Client: The target is a DNA-binding protein from Actinomycetes, possibly just one domain of it. What site does the minibinder address?

Target: MPDAASTDLPTREFLLVLDRPLEPADEERLRSEGLEDAAPLTENGHGMLAVGRQAATLTDAVASAVTQVRAAGLEVVRVLGPETDLVALSTVARRLGRTYESVRLLAAGKRGPGGFPVPVSGDGAALYSWTAVAAWAREHLDAPVQPDDDARVIAAADHLLAARALVARDEREALLAALV

Starting design: SEEERIEREERAIEILKELEKEKRYYIRKIREAWKKGDREKYLYYKAQLERVIRYYAKALKALA

Co-folded model of the target and the binder:
Amino acid sequence: MPDAASTDLPTREFLLVLDRPLEPADEERLRSEGLEDAAPLTENGHGMLAVGRQAATLTDAVASAVTQVRAAGLEVVRVLGPETDLVALSTVARRLGRTYESVRLLAAGKRGPGGFPVPVSGDGAALYSWTAVAAWAREHLDAPVQPDDDARVIAAADHLLAARALVARDEREALLAALV
Amino acid sequence: SEEERIEREERAIEILKELEKEKRYYIRKIREAWKKGDREKYLYYKAQLERVIRYYAKALKALA
Repeated sequence: MPDAASTDLPTREFLLVLDRPLEPADEERLRSEGLEDAAPLTENGHGMLAVGRQAATLTDAVASAVTQVRAAGLEVVRVLGPETDLVALSTVARRLGRTYESVRLLAAGKRGPGGFPVPVSGDGAALYSWTAVAAWAREHLDAPVQPDDDARVIAAADHLLAARALVARDEREALLAALV
Repeated sequence: SEEERIEREERAIEILKELEKEKRYYIRKIREAWKKGDREKYLYYKAQLERVIRYYAKALKALA
């Protein structure tokens, strides 16, 4: 049905994590709601939708997709990007213009203002979220760190969903509408 | 040594980035099959993705 002119907008790719596994009836509702661009999949026991949506901005794609998925009766709890955000401390050091030892001490809490993001991996591996480290560095250090707009949008959407999950339904109008 | 630790971390990141490329490829194939209603390809690529996700999880734990 769509022709070449209707596909000029870039495809925005991201994942939506659901609060429960998908059932066959959910998949049928996705199709009937026009969500052919949101493919069901499972990762580590979580229901997920792989979204590939043409939109002028990533923000528009994420917002409209979450809205439609909720209209289909599904609850979205996370938004994830398509690419890994993982870096080693050596990469952090290079990007911040610091020595490895300096960054190691920041990460250990033995230097600086504290609150360095925790590692992404579980046991002793030194892999970190660059988005988290960059945000921390901009806020707590004078290091010039360029933002990644797509990663920022994904992180913002993800944080807003986490905040929404903490708010009772009868508090949502007052808290989310007023504070955001 | 510090140099050996750094080298292992960078090698691990490289492995994870290669698995991430594979993950993106299979997710794209899943989306294409889903959009077309091609259930056979959809299920095939989902199985491939599950394999990659298991390898990714193992690689992350091996770096712990």

Consultant: An extended surface of strands, loops and parts of helices, mixing acidic and nonpolar residues. On the binder's first helix, R31 forms a salt bridge with target E13, W34 nestles among residues including target A39 and P40, and I13 meets target L127. The second helix lies against target P40, L41 and E43, and the binder's tail hydrogen-bonds to the backbone of target G124 and A125. All structures and outcomes here are computed, with no laboratory measurement behind them.

Client: Each step modifies the best design so far, the parent. What comes of E10M, L63E and A64G?

Consultant: The design ranks about the same, so the parent stays. Binder position 10 has no stable contact either way. Positions 63 and 64 keep their hydrogen bonds to target A125 and G124, plausibly because these use the backbone rather than the side chains.

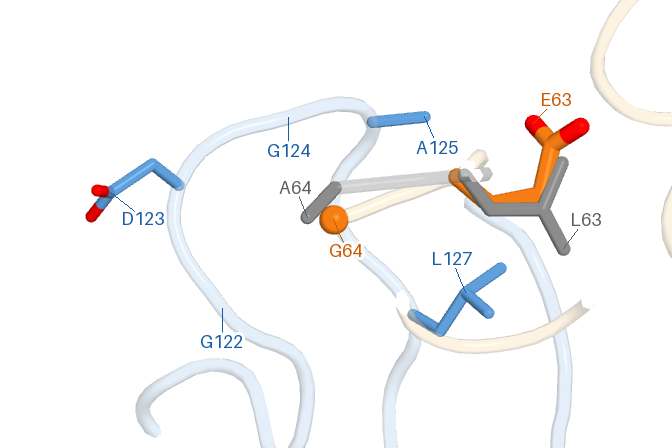
L63E and A64G near target G124 and A125, with old side chains gray, new ones orange and target residues blue. Dashes in these pictures mark polar contacts in a single prediction; the text counts only contacts that most of the models share.

Client: What about E10I, R24K and Y56H?

Consultant: They rank level with the parent and are left out. Binder K24 forms a salt bridge with target E83, which arginine only grazes, while H56 loses tyrosine's faint contact with target T84 and L86. Position 10 remains unengaged.

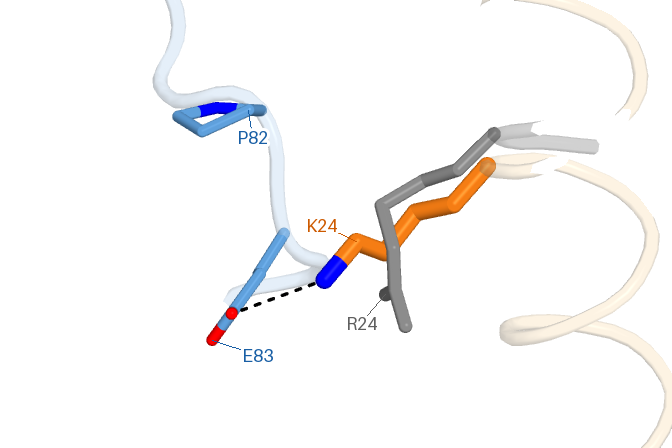
R24K beside target P82 and E83.

Client: How does I30W do?

Consultant: It ranks far worse. Binder I30, on the first helix, just brushes target A39 and P40, and with tryptophan the binder cannot be placed reliably. The likely inference is that there is no room for the large ring.

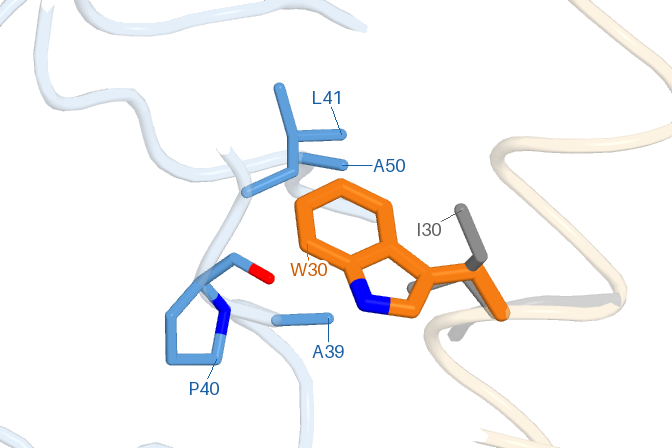
I30W laid onto the parent's pose, with target A39, P40, L41 and A50.

Client: And E9Q, K46V and Y56E together?

Consultant: That combination ranks far worse. Binder Q9 grazes target A125, V46 sits more firmly against target L41, and E56 loses tyrosine's light contacts. The binder shifts, gaining some contacts but losing K23's salt bridge to target E43 and part of W34's hold. That may be the cost, though no single change can be blamed.

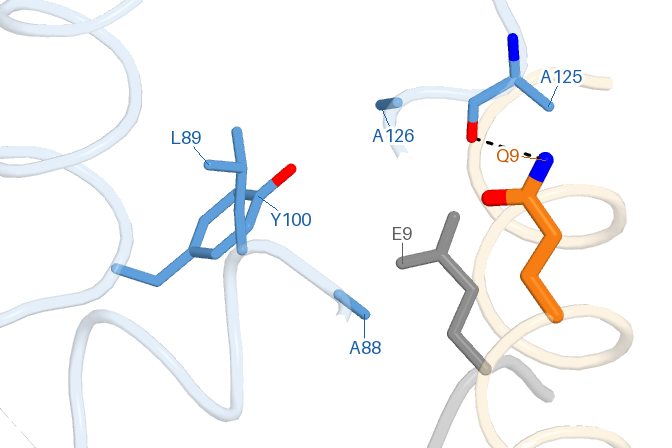
E9Q with target A88, Y100 and A125.

Client: What does K35E do?

Consultant: The ranking hardly moves, and the starting design remains the parent. The binder lysine's faint contacts with target R31 and E36 vanish. Binder E2 and E9 engage target Y100, while K23 loses its salt bridge and W34 loses hydrogen bonds, so gains and losses may cancel.

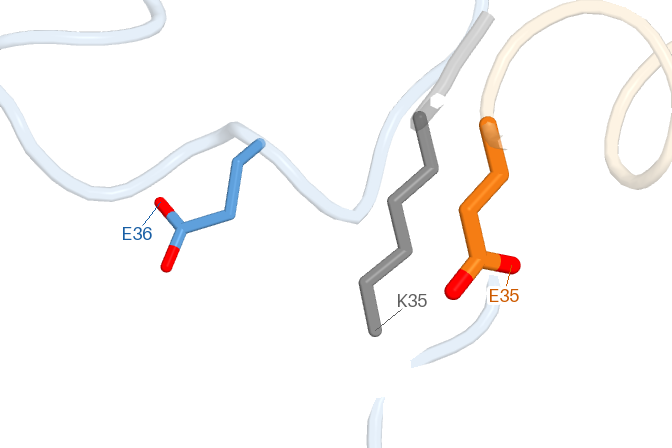
K35E beside target E36.

Client: And R54Q, on the second helix?

Consultant: It ranks better and becomes the parent. Neither side chain holds a contact with the target, so nothing local explains this. Elsewhere, binder E2 meets target Y100, R24 pairs with target E83, and A64 rests against target G122.

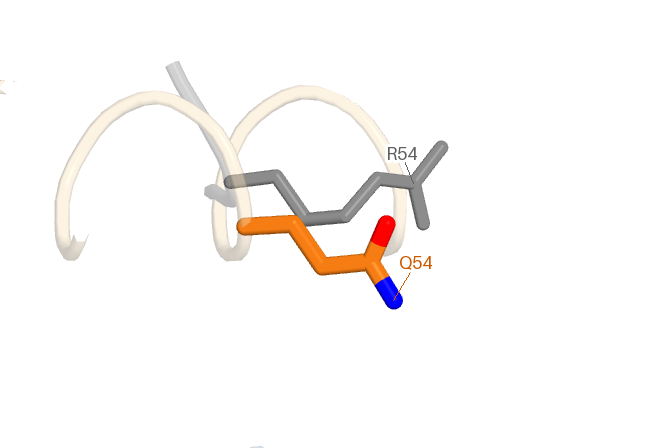
R54Q, with no target residue close enough to draw.

Client: What happens with R8K?

Consultant: This ranks better and is carried forward. Binder R8, early in the first helix, skims target G124 and A125, whereas lysine keeps the charge but has no consistent contact at this step. The contacts leave the gain unexplained.

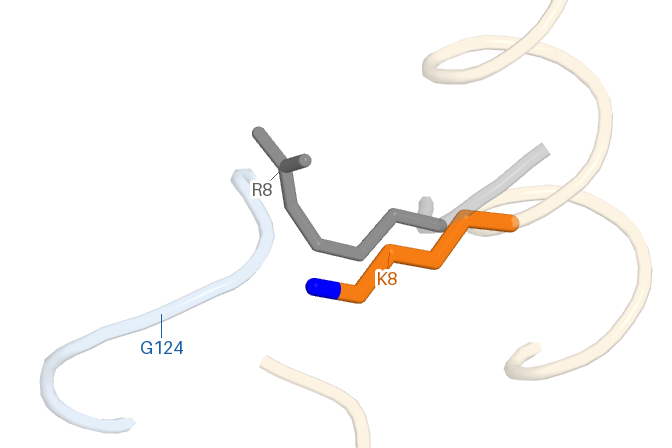
R8K near target G124.

Client: How about R28Y?

Consultant: The design ranks worse. Binder R28 forms a salt bridge with target E13, and tyrosine puts nothing in its place. Binder E9 also loses its hold on target Y100. The acidic strand residue E13 appears to favor a positive partner over a neutral ring.

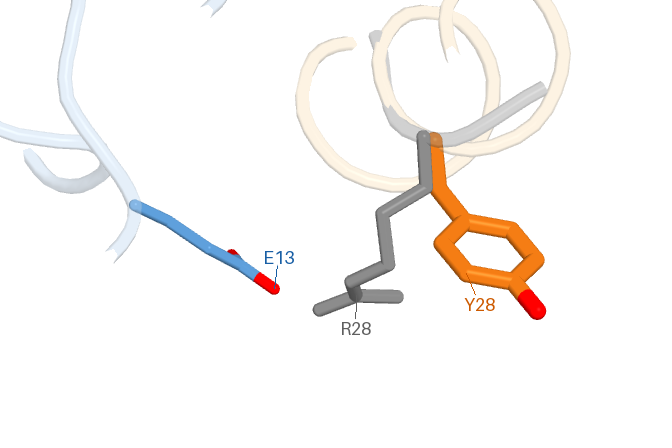
R28Y beside target E13.

Client: What is the effect of K17N?

Consultant: It ranks worse than the parent. Neither residue has a stable target contact here, so any explanation is indirect. Binder E10 loses a hydrogen bond to target S90, and E9 fits less closely against target Y100. Asparagine suits helices less well than lysine, but the cause is uncertain.

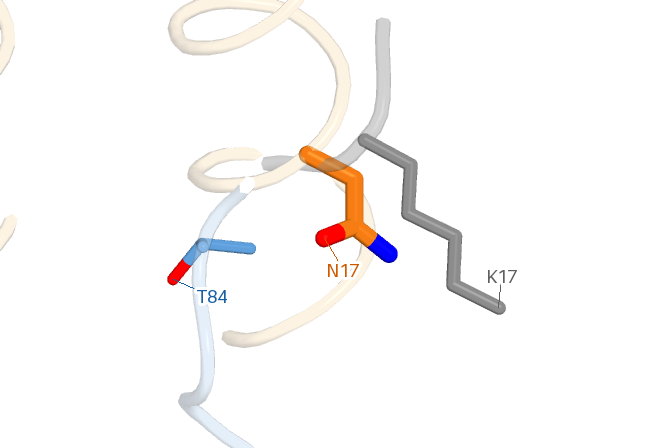
K17N near target T84.

Client: Suppose I13V, R24L and L60F come together?

Consultant: They rank better, and all three enter the parent. The smaller binder V13 keeps target V87, A88 and L127 but lets go of L86. Binder L24 gives up salt bridges to target E13 and E83 and lies against P82 and E83. Binder F60 touches target S121, as leucine does, and A64 gains a backbone hydrogen bond to target G122. Nonpolar fit may improve, but the credit cannot be divided.

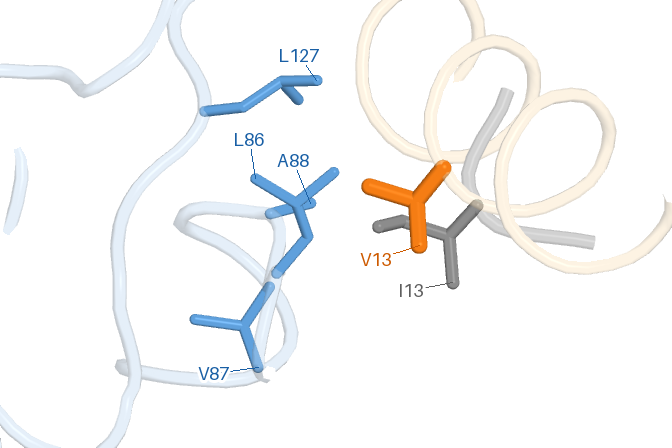
I13V among target L86, V87, A88 and L127.

Client: Where does E2Y land?

Consultant: It ranks about even and is not kept. Both binder side chains lie against target Y100. Tyrosine removes a negative charge close to target E101, with no evident benefit.

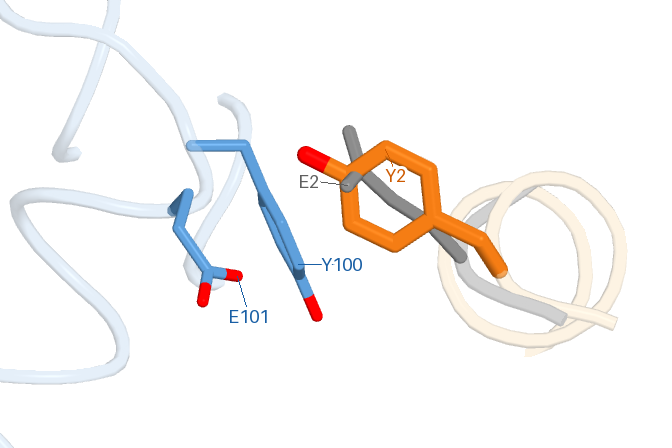
E2Y with target Y100 and E101.

Client: And V13R, K17Y and E20R?

Consultant: Together they rank worse. Binder R13 loses valine's nonpolar contacts, and positions 17 and 20 lose the hydrogen bonds that both make to target T84 in this parent. The binder shifts, with Y17 against target L86 and V120, and R20 paired with target E83. These new contacts seem not to repay the losses, though no change is isolated.

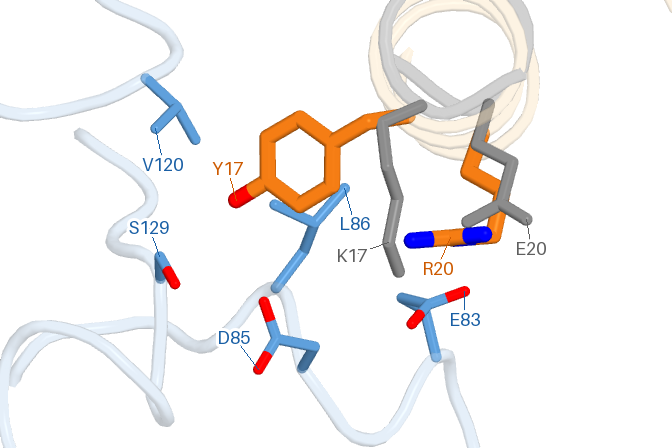
K17Y and E20R near target E83, L86 and V120, with the old binder laid onto the new pose.

Client: What does E2D give?

Consultant: Essentially the same ranking, so E2 stays. The binder's aspartate still meets target Y100 and trades the like-charge approach to target E101 for a salt bridge with R104. An attractive pair at a helix tip need not improve predicted binding.

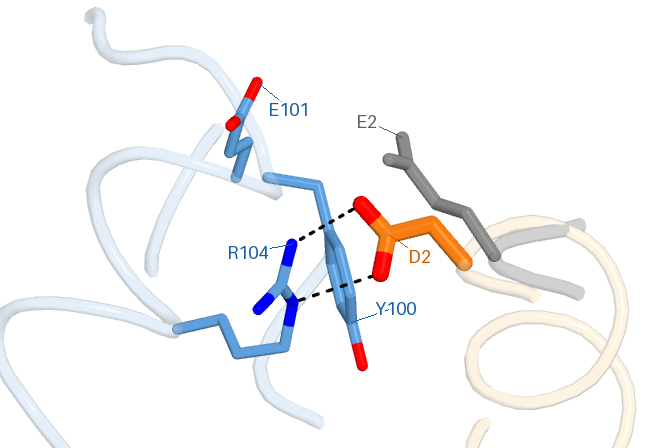
E2D with target Y100, E101 and R104.

Client: How does L24D fare?

Consultant: It ranks worse. Binder D24 still touches target P82 but brings a negative charge beside target E83. Repulsion is a reasonable inference, since arginine, lysine and leucine all appear tolerated here. Farther off, binder W34 loses some contacts and R39 loses its salt bridge to target E27.

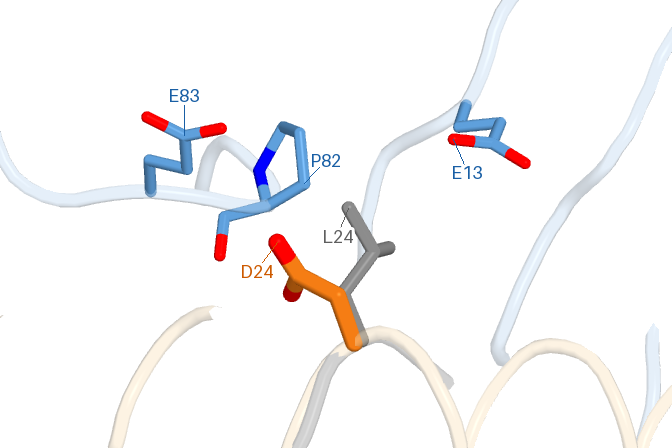
L24D with target E13, P82 and E83.

Client: And E2L?

Consultant: It ranks much like the parent, which stays. The binder's leucine rests against target Y100, as glutamate, tyrosine and aspartate do. This contact seems indifferent to which of them supplies it.

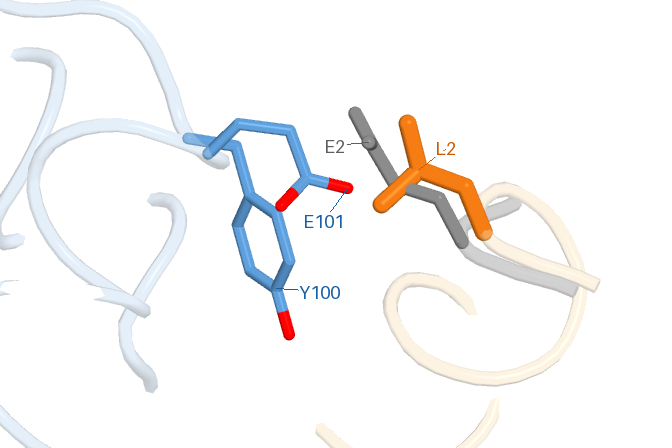
E2L beside target Y100 and E101.

Client: What about K17M?

Consultant: That change ranks worse. Binder K17 hydrogen-bonds to the side chain and backbone of target T84, while methionine only grazes target S90, T91 and R94. Binder E2 also leaves target Y100. Lost hydrogen bonds may contribute, but K17N ranks worse in a parent without them, so lysine's charge may be the common factor.

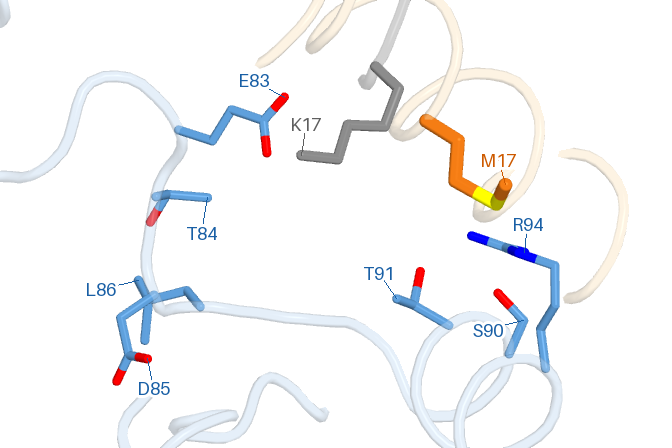
K17M with target T84, S90, T91 and R94.

Client: How does L63Y compare?

Consultant: The ranking is practically unchanged, and leucine stays. The binder's backbone hydrogen bond to target A125 survives, as it does with glutamate here, although binder A64 loses contact with target S121 and L127.

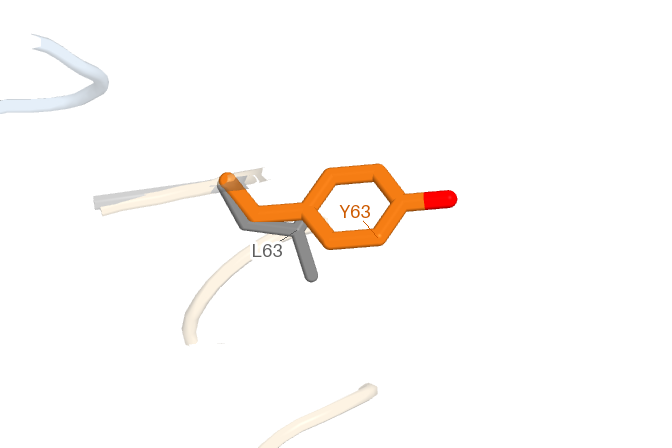
L63Y, with no target residue close enough to draw.

Client: Which design is best overall?

Consultant: The one carrying R8K, I13V, R24L, R54Q and L60F. It ranks far better than the start, and its interface is predicted with confidence.

Final design: SEEERIEKEERAVEILKELEKEKLYYIRKIREAWKKGDREKYLYYKAQLERVIQYYAKAFKALA

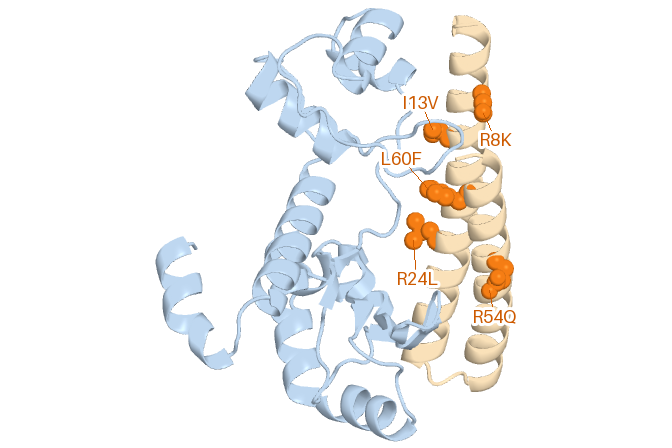
The final complex, with the target pale blue, the binder pale orange and side chains that differ from the start as orange spheres.

Client: So what does this target want from a binder?

Consultant: The predictions favor a first helix whose chemistry follows the surface. That means arginines at binder positions 28 and 31 for target E13, and K17 and E20 hydrogen-bonding to target T84. It also means a compact nonpolar residue at 13 for target V87, A88 and L127, and leucine at 24 beside target P82, although the gain for these two is shared with F60.

Binder W34 provides a broad aromatic contact, while Y42, L49 and I53 cover the target strand from P40 to E43. Like binder R31, these are never varied, so their importance is inferred from the structures. The tail pairs with the target's G122 to A125 loop through its backbone, and binder positions 2 and 63 tolerate varied side chains.

The predictions argue against tryptophan at binder position 30, a negative charge at 24, and giving up the positive residues at 17 and 28. They also disfavor the combinations that shift the binder's pose, even when those bring new salt bridges.